Student: The target is a nitroreductase family deazaflavin-dependent oxidoreductase from Gordonia: MELPATLARVNKRLTNPIQRLWAPHLAPWAMVEHTGRSSGRRYRTPVLAWAGGDTLAVVLAYGRDTDWVRNVLAAGGCDITRRGKHFHLMRPRIIPADSPDVVRGARPFASAFAWVLIGTLEPA

The starting design is an 88-residue minibinder: HKSPLEEAIEELEEIADEFEREIEADADAGASPKFIHSARQFLAYLRNDIREAKRALSQGNPGATIAYLVSAFQFAFYLYLARKRSRQ

In silico complex, binder last:
């Protein structure tokens, strides 16, 4: 499959004035706002996430060593926009994808990868 | 002529069909059941987003159409990453 080229063609056909409406509003996507460790600049990263009770589980499809993960862990939290609502993610931590602590809804998706980031959602 | 949104829907349908064939071939070749279950869940979300994009388009709602297409695109990419990892 020539998937990367096909995905690029699809992306070029979608003018992206609505991209800011996608991840913050369309479950199971969420938007993470995080601050660069060196730059101090704020960044927005779309993520795949499920909630159970107050716990949010984020599938780490790109692994645990990405900039956004490092920023969130360094700051001890981040801002989350999910289903059109704003939260603070508290006590972020990485757990194995097969951990029983992975939110139930995330488990089928997390199992394709090695790691999950979990934390506690508090209304902003 | 088909609109760009209709063309994007058709391309994503072709992508979903190809993923389905590849997942079933992986299953026939003995890929782990855990991976196959996960891959089928990603594919189900991809196909649901395509279905919702078609509905939104037929309702004259291009904003919702685009939102579902972007979501579908991301599920396709996640499925691609999952399969790439499984083959390592």
């Amino acid at each position: 499959m020539e998937l990367p080229a096909t995905l690029a063609r699809v992306n070029k056909r979608l003018t992206n004035p609505i991209q800011r409406l996608w991840a913050p509003h369309l479950a199971p996507w969420a938007m993470v706002e995080h601050t660069g460790r060196s730059s101090g600049r704020r960044y927005r990263t779309p993520v795949l996430a499920w909630a159970g009770g107050d716990t949010l589980a984020v599938v780490l499809a790109y692994g645990r060593d990405t900039d956004w993960v490092r920023n969130v862990l360094a700051a001890g939290g981040c801002d989350i926009t999910r289903r059109g609502k704003h939260f603070h993610l508290m006590r972020p931590r990485i757990i194995p994808a097969d951990s029983p602590d992975v939110v139930r809804g995330a488990r089928p998706f997390a199992s394709a990868f090695a790691w999950v980031l979990i934390g506690t959602l508090e209304p902003a | 002529h088909k609109s760009p949104l209709e063309e994007a829907i058709e391309e994503l349908e072709e992508i979903a069909d190809e993923f389905e064939r590849e997942i079933e071939a992986d299953a026939d070749a003995g890929a782990s059941p855990k991976f196959i279950h996960s891959a089928r869940q990603f594919l189900a979300y991809l196909r649901n987003d395509i279905r919702e994009a078609k509905r939104a388009l037929s309702q004259g709602n291009p904003g919702a159409t685009i939102a579902y297409l972007v979501s579908a695109f991301q599920f396709a990419f996640y499925l691609y990453l999952a399969r790439k990892r499984s083959r390592q």

Where do they meet?

Tutor: The binder's first helix lies along the target's N-terminal helix, from Leu3 to Arg13. Its second meets target Pro108, Phe109 and Phe113, and its third covers a largely hydrophobic surface including Leu14, Trp22, Trp29, Leu48 and Tyr62. These structures, and every gain, loss or tie, are computed rather than measured.

Student: In the first trial, would I15F be expected to raise or lower binding?

Tutor: Lower it sharply, by prediction. Ile15, on the binder's first helix, rests against target Leu3 and Thr6. With phenylalanine, no reliable bound arrangement emerges. The ring is still hydrophobic, but may be too bulky there.

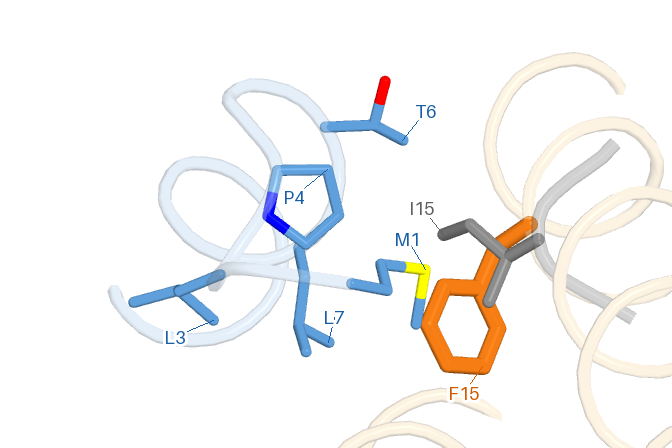
I15F near target Leu3, Thr6 and Leu7, with the old side chain gray, the new one orange and target residues blue. Throughout, dashed lines are the polar contacts of just the one model drawn; some don't hold up in repeat predictions, and the text doesn't count them.

Student: Is K34H worth synthesizing for tighter binding?

Tutor: No, it is predicted to bind far worse. Lys34, on the binder's second helix, only grazes target Ser111, yet histidine leaves the binder's placement uncertain. So faint a contact doesn't explain the loss.

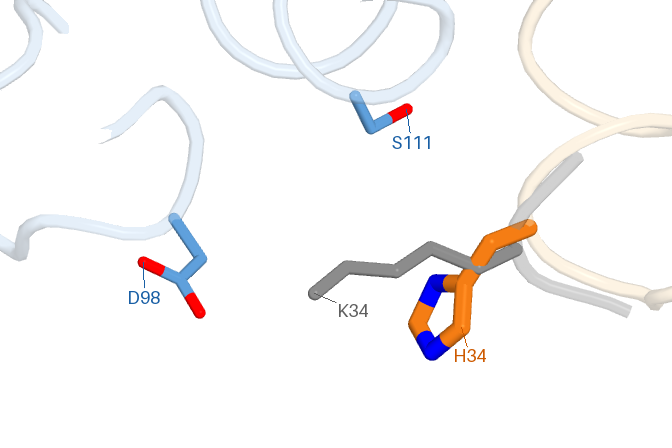
K34H beside target Asp98 and Ser111.

Student: Can I order Q74F without worrying about losing binding?

Tutor: No, expect a large drop. Gln74, on the binder's third helix, lies against target Trp22 and Trp29, and the variant has no convincing docked position. Aromatic neighbours don't guarantee room for another ring; a slimmer, polar side chain may fit better.

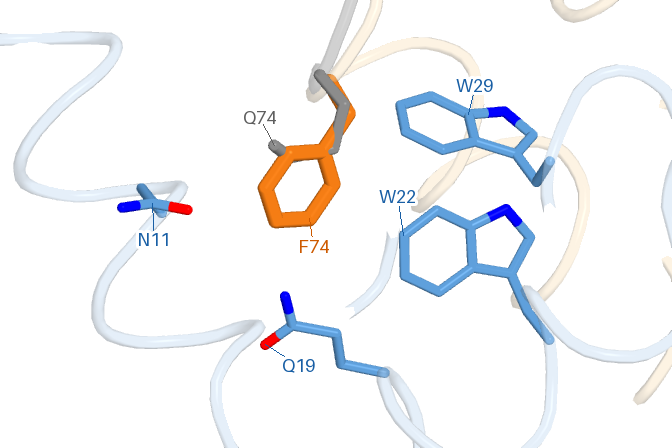
Q74F with target Trp22 and Trp29.

Student: Does F73L bring stronger binding?

Tutor: No, predicted binding weakens. Phe73, on the binder's third helix, touches target Leu7 and Asn11, while leucine keeps only Leu7 and probably fills the space less well. The salt bridge from binder Glu7 to target Arg13 also disappears.

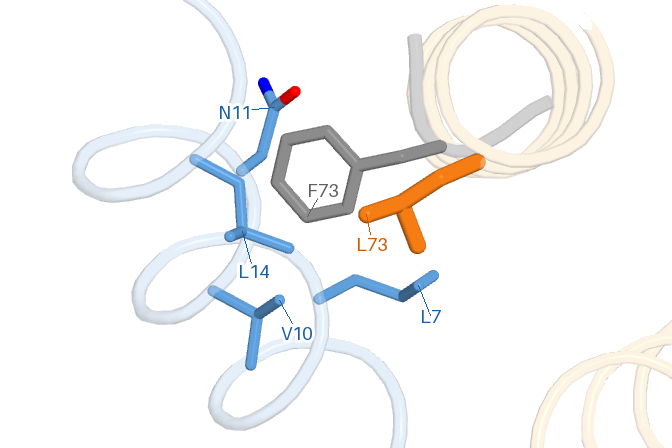
F73L among target Leu7, Val10, Asn11 and Leu14.

Student: Is I66W likely to make the binder stickier?

Tutor: Yes, far stickier by prediction, so this becomes the current lead. Ile66, on the binder's third helix, touches target Ile18; tryptophan meets Asn16 instead. Its broad ring may cover more of this region, outweighing the lost contact between binder Phe77 and target Leu7.

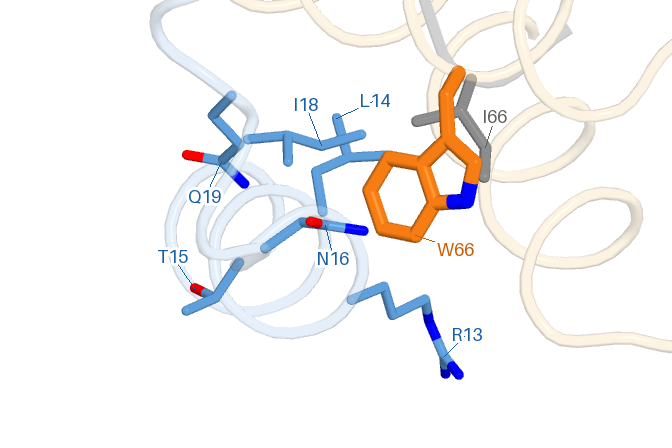
I66W near target Leu14, Asn16, Ile18 and Gln19.

Student: Relative to the current lead, would Y78F raise or lower binding?

Tutor: Lower it greatly, the prediction says. Tyr78, on the binder's third helix, sits against target Trp29, Leu48 and Ala61. Phenylalanine keeps those and adds Tyr62, but binder Trp66 leaves target Asn16, and binder Val70 leaves target Leu14. The missing hydroxyl may matter, though no hydrogen bond to the target is evident.

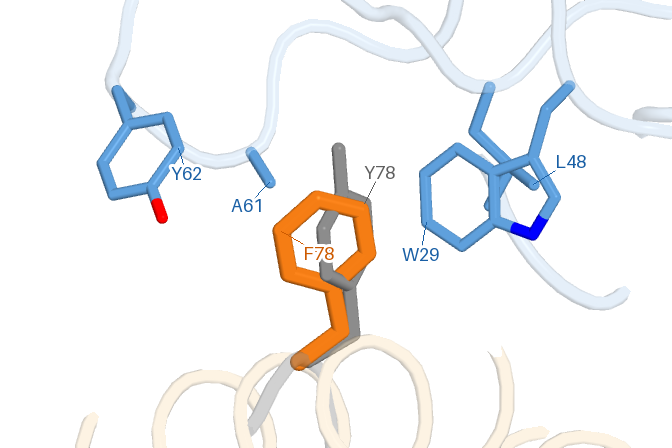
Y78F with target Trp29, Leu48, Ala61 and Tyr62.

Student: Is F77V worth making if I want a tighter binder?

Tutor: Yes, predicted binding improves, and the change joins I66W in the current lead. Phe77, on the binder's third helix, leans on target Tyr62, which valine hardly reaches. Binder Trp66 also loses target Asn16. These losses don't explain a gain, though removing bulk might let neighbours settle better.

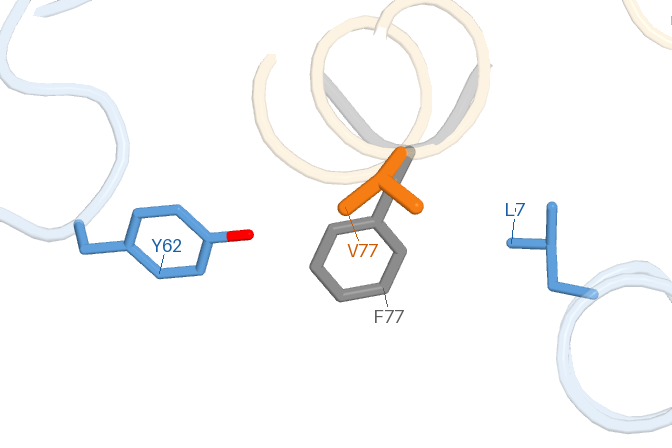
F77V beside target Leu7 and Tyr62.

Student: Could I order F42E without risking binding?

Tutor: No, binding is expected to fall steeply. Phe42, on the binder's second helix, nestles among target Leu48, Phe109 and Phe113. Glutamate yields no dependable complex, plausibly because burying a charge in that oily patch is costly.

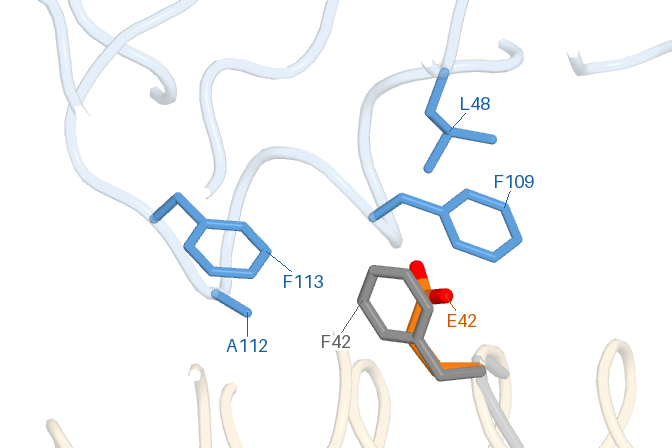
F42E, laid onto the earlier design's pose, with target Leu48, Phe109 and Phe113.

Student: Does S38A bind more strongly than the current lead?

Tutor: No, modelled binding weakens. Ser38, on the binder's second helix, hydrogen-bonds to the backbone of target Pro108. Alanine keeps the contact with target Ala112 but lacks the hydroxyl for that bond. New contacts, binder His37 with target Pro108 and binder Trp66 with target Ile18, apparently don't compensate.

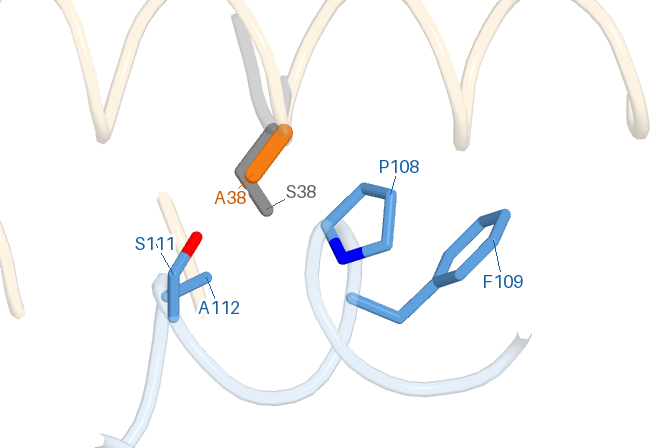
S38A near target Pro108 and Ala112.

Student: Would Y78H make the binder stickier?

Tutor: No, predicted binding is about unchanged, so the binder keeps Tyr78. Histidine holds target Trp29 and Ala61 but gives up Leu48. Since phenylalanine fares badly, albeit in an earlier lead, a ring with a polar group may matter more here than extra hydrophobic contact.

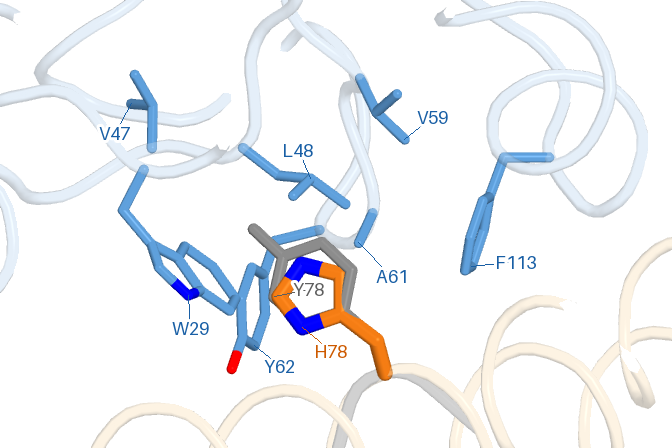
Y78H with target Trp29, Leu48 and Ala61.

Student: Should I expect W66V to raise or lower binding?

Tutor: Expect it to fall a long way. In the current lead, binder Trp66 spans target Arg13, Leu14 and Gln19. Valine reaches only Ile18, as the original isoleucine does, supporting the idea that this position benefits from a broad side chain.

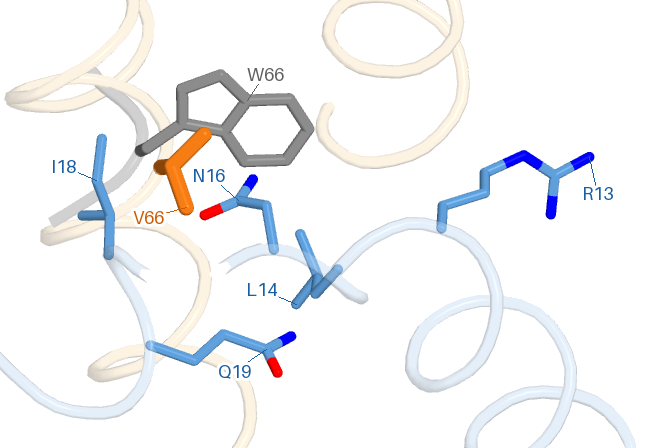
W66V near target Arg13, Leu14, Ile18 and Gln19.

Student: Is E22Q worth synthesizing?

Tutor: Yes, it is predicted to bind better, and it enters the current lead. Glu22, on the binder's first helix, has no lasting target contact. Glutamine just brushes target Leu3, while binder Ile15 gains target Leu7. Removing a charge near these leucines may help the helices sit together.

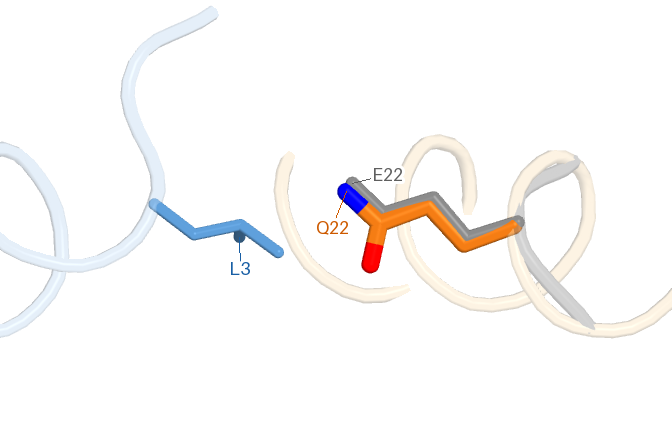
E22Q beside target Leu3.

Student: Can I order P4Q without losing binding?

Tutor: Yes, binding is expected to hold steady. Pro4, on the binder's first helix, scarcely meets target Arg13, whereas glutamine hydrogen-bonds to it. Competition from water may cancel the benefit. The current lead keeps proline.

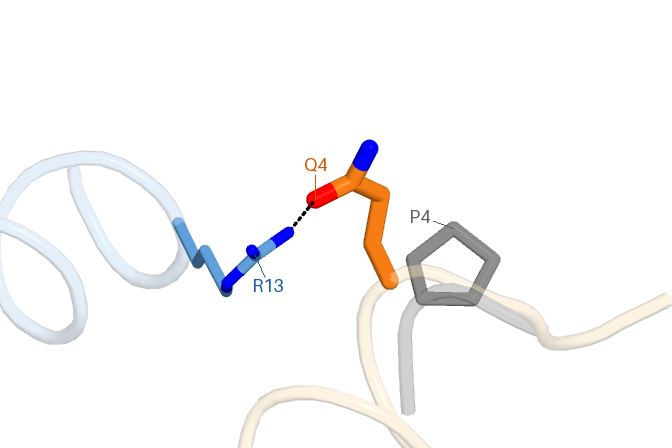
P4Q beside target Arg13.

Student: Does V70Y strengthen binding?

Tutor: No, computed binding roughly matches the current lead, so valine stays. Val70, on the binder's third helix, touches target Leu14 and Trp22. Tyrosine adds target Gln19, and binder Glu14 picks up target Met1. There seems to be room for a ring, but no clear reward.

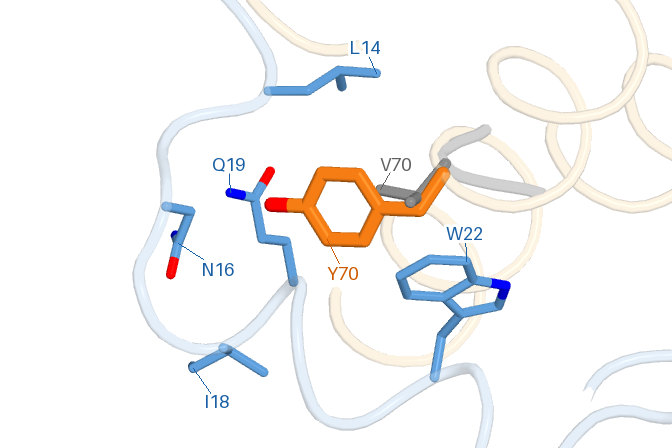
V70Y with target Leu14, Gln19 and Trp22.

Student: Is S71M likely to give a stickier binder?

Tutor: No, the prediction is far less sticky. Ser71, on the binder's third helix, hydrogen-bonds to target Trp29. With methionine, the binder cannot be placed reliably. The longer side chain probably both forfeits that bond and crowds the site.

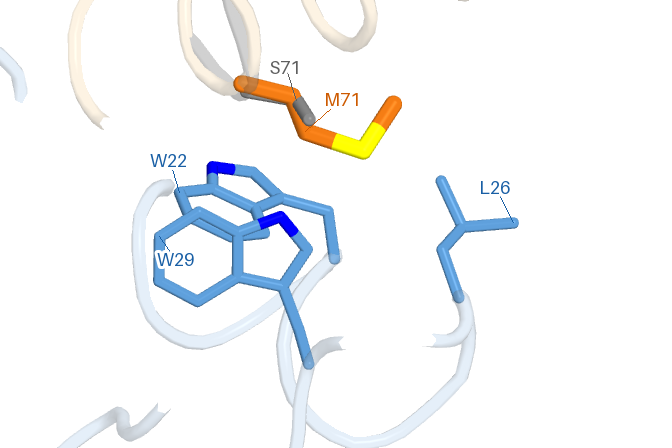
S71M among target Trp22, Leu26 and Trp29.

Student: Would L81Y raise or lower binding?

Tutor: Lower it, according to the prediction. Leu81, on the binder's third helix, bridges target Tyr62 and Phe113. Tyrosine keeps only Tyr62, suggesting that branched leucine fits between those rings better.

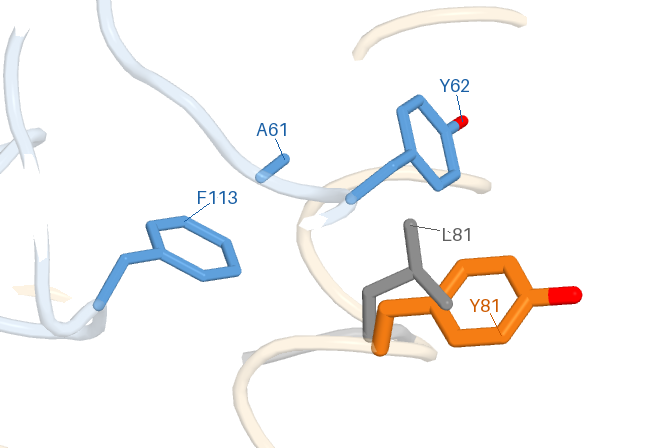
L81Y with target Ala61, Tyr62 and Phe113.

Student: Which design comes out best?

Tutor: The one carrying I66W, F77V and E22Q, with a confidently modelled interface and far better predicted binding than the start: HKSPLEEAIEELEEIADEFERQIEADADAGASPKFIHSARQFLAYLRNDIREAKRALSQGNPGATWAYLVSAFQFAVYLYLARKRSRQ

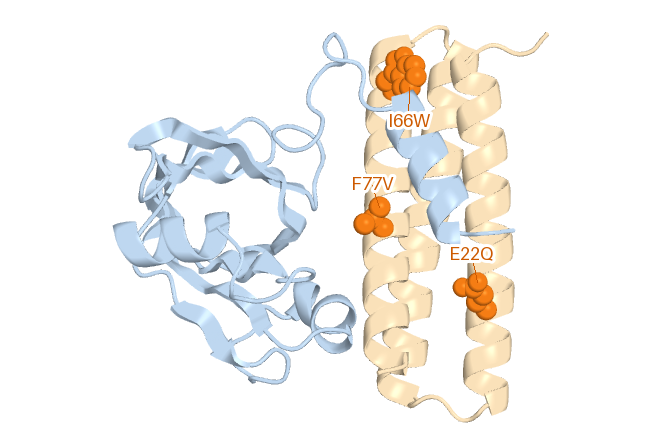
The final complex, with the target pale blue, the binder pale orange and the side chains changed by E22Q, I66W and F77V as orange spheres.

Student: What does this target want from a binder?

Tutor: The predictions favor well-fitted hydrophobic side chains: binder Ile15 and Phe73 against the target's N-terminal helix, binder Phe42 among target Leu48, Phe109 and Phe113, and binder Leu81 against target Tyr62 and Phe113. They also favor small hydrogen-bonding residues, with binder Ser38 reaching the target's Pro108 backbone and binder Ser71 reaching target Trp29.

Elsewhere on the binder, they prefer broad tryptophan at 66, compact valine at 77, neutral glutamine at 22 and a ring with a polar group at 78, while keeping Lys34 and Gln74. They argue against a negative charge at 42, against the bulkier replacements tried at 15, 71, 74 and 81, and against shrinking 66 or 73. Added contacts alone, as at 4 and 70, need not improve predicted binding.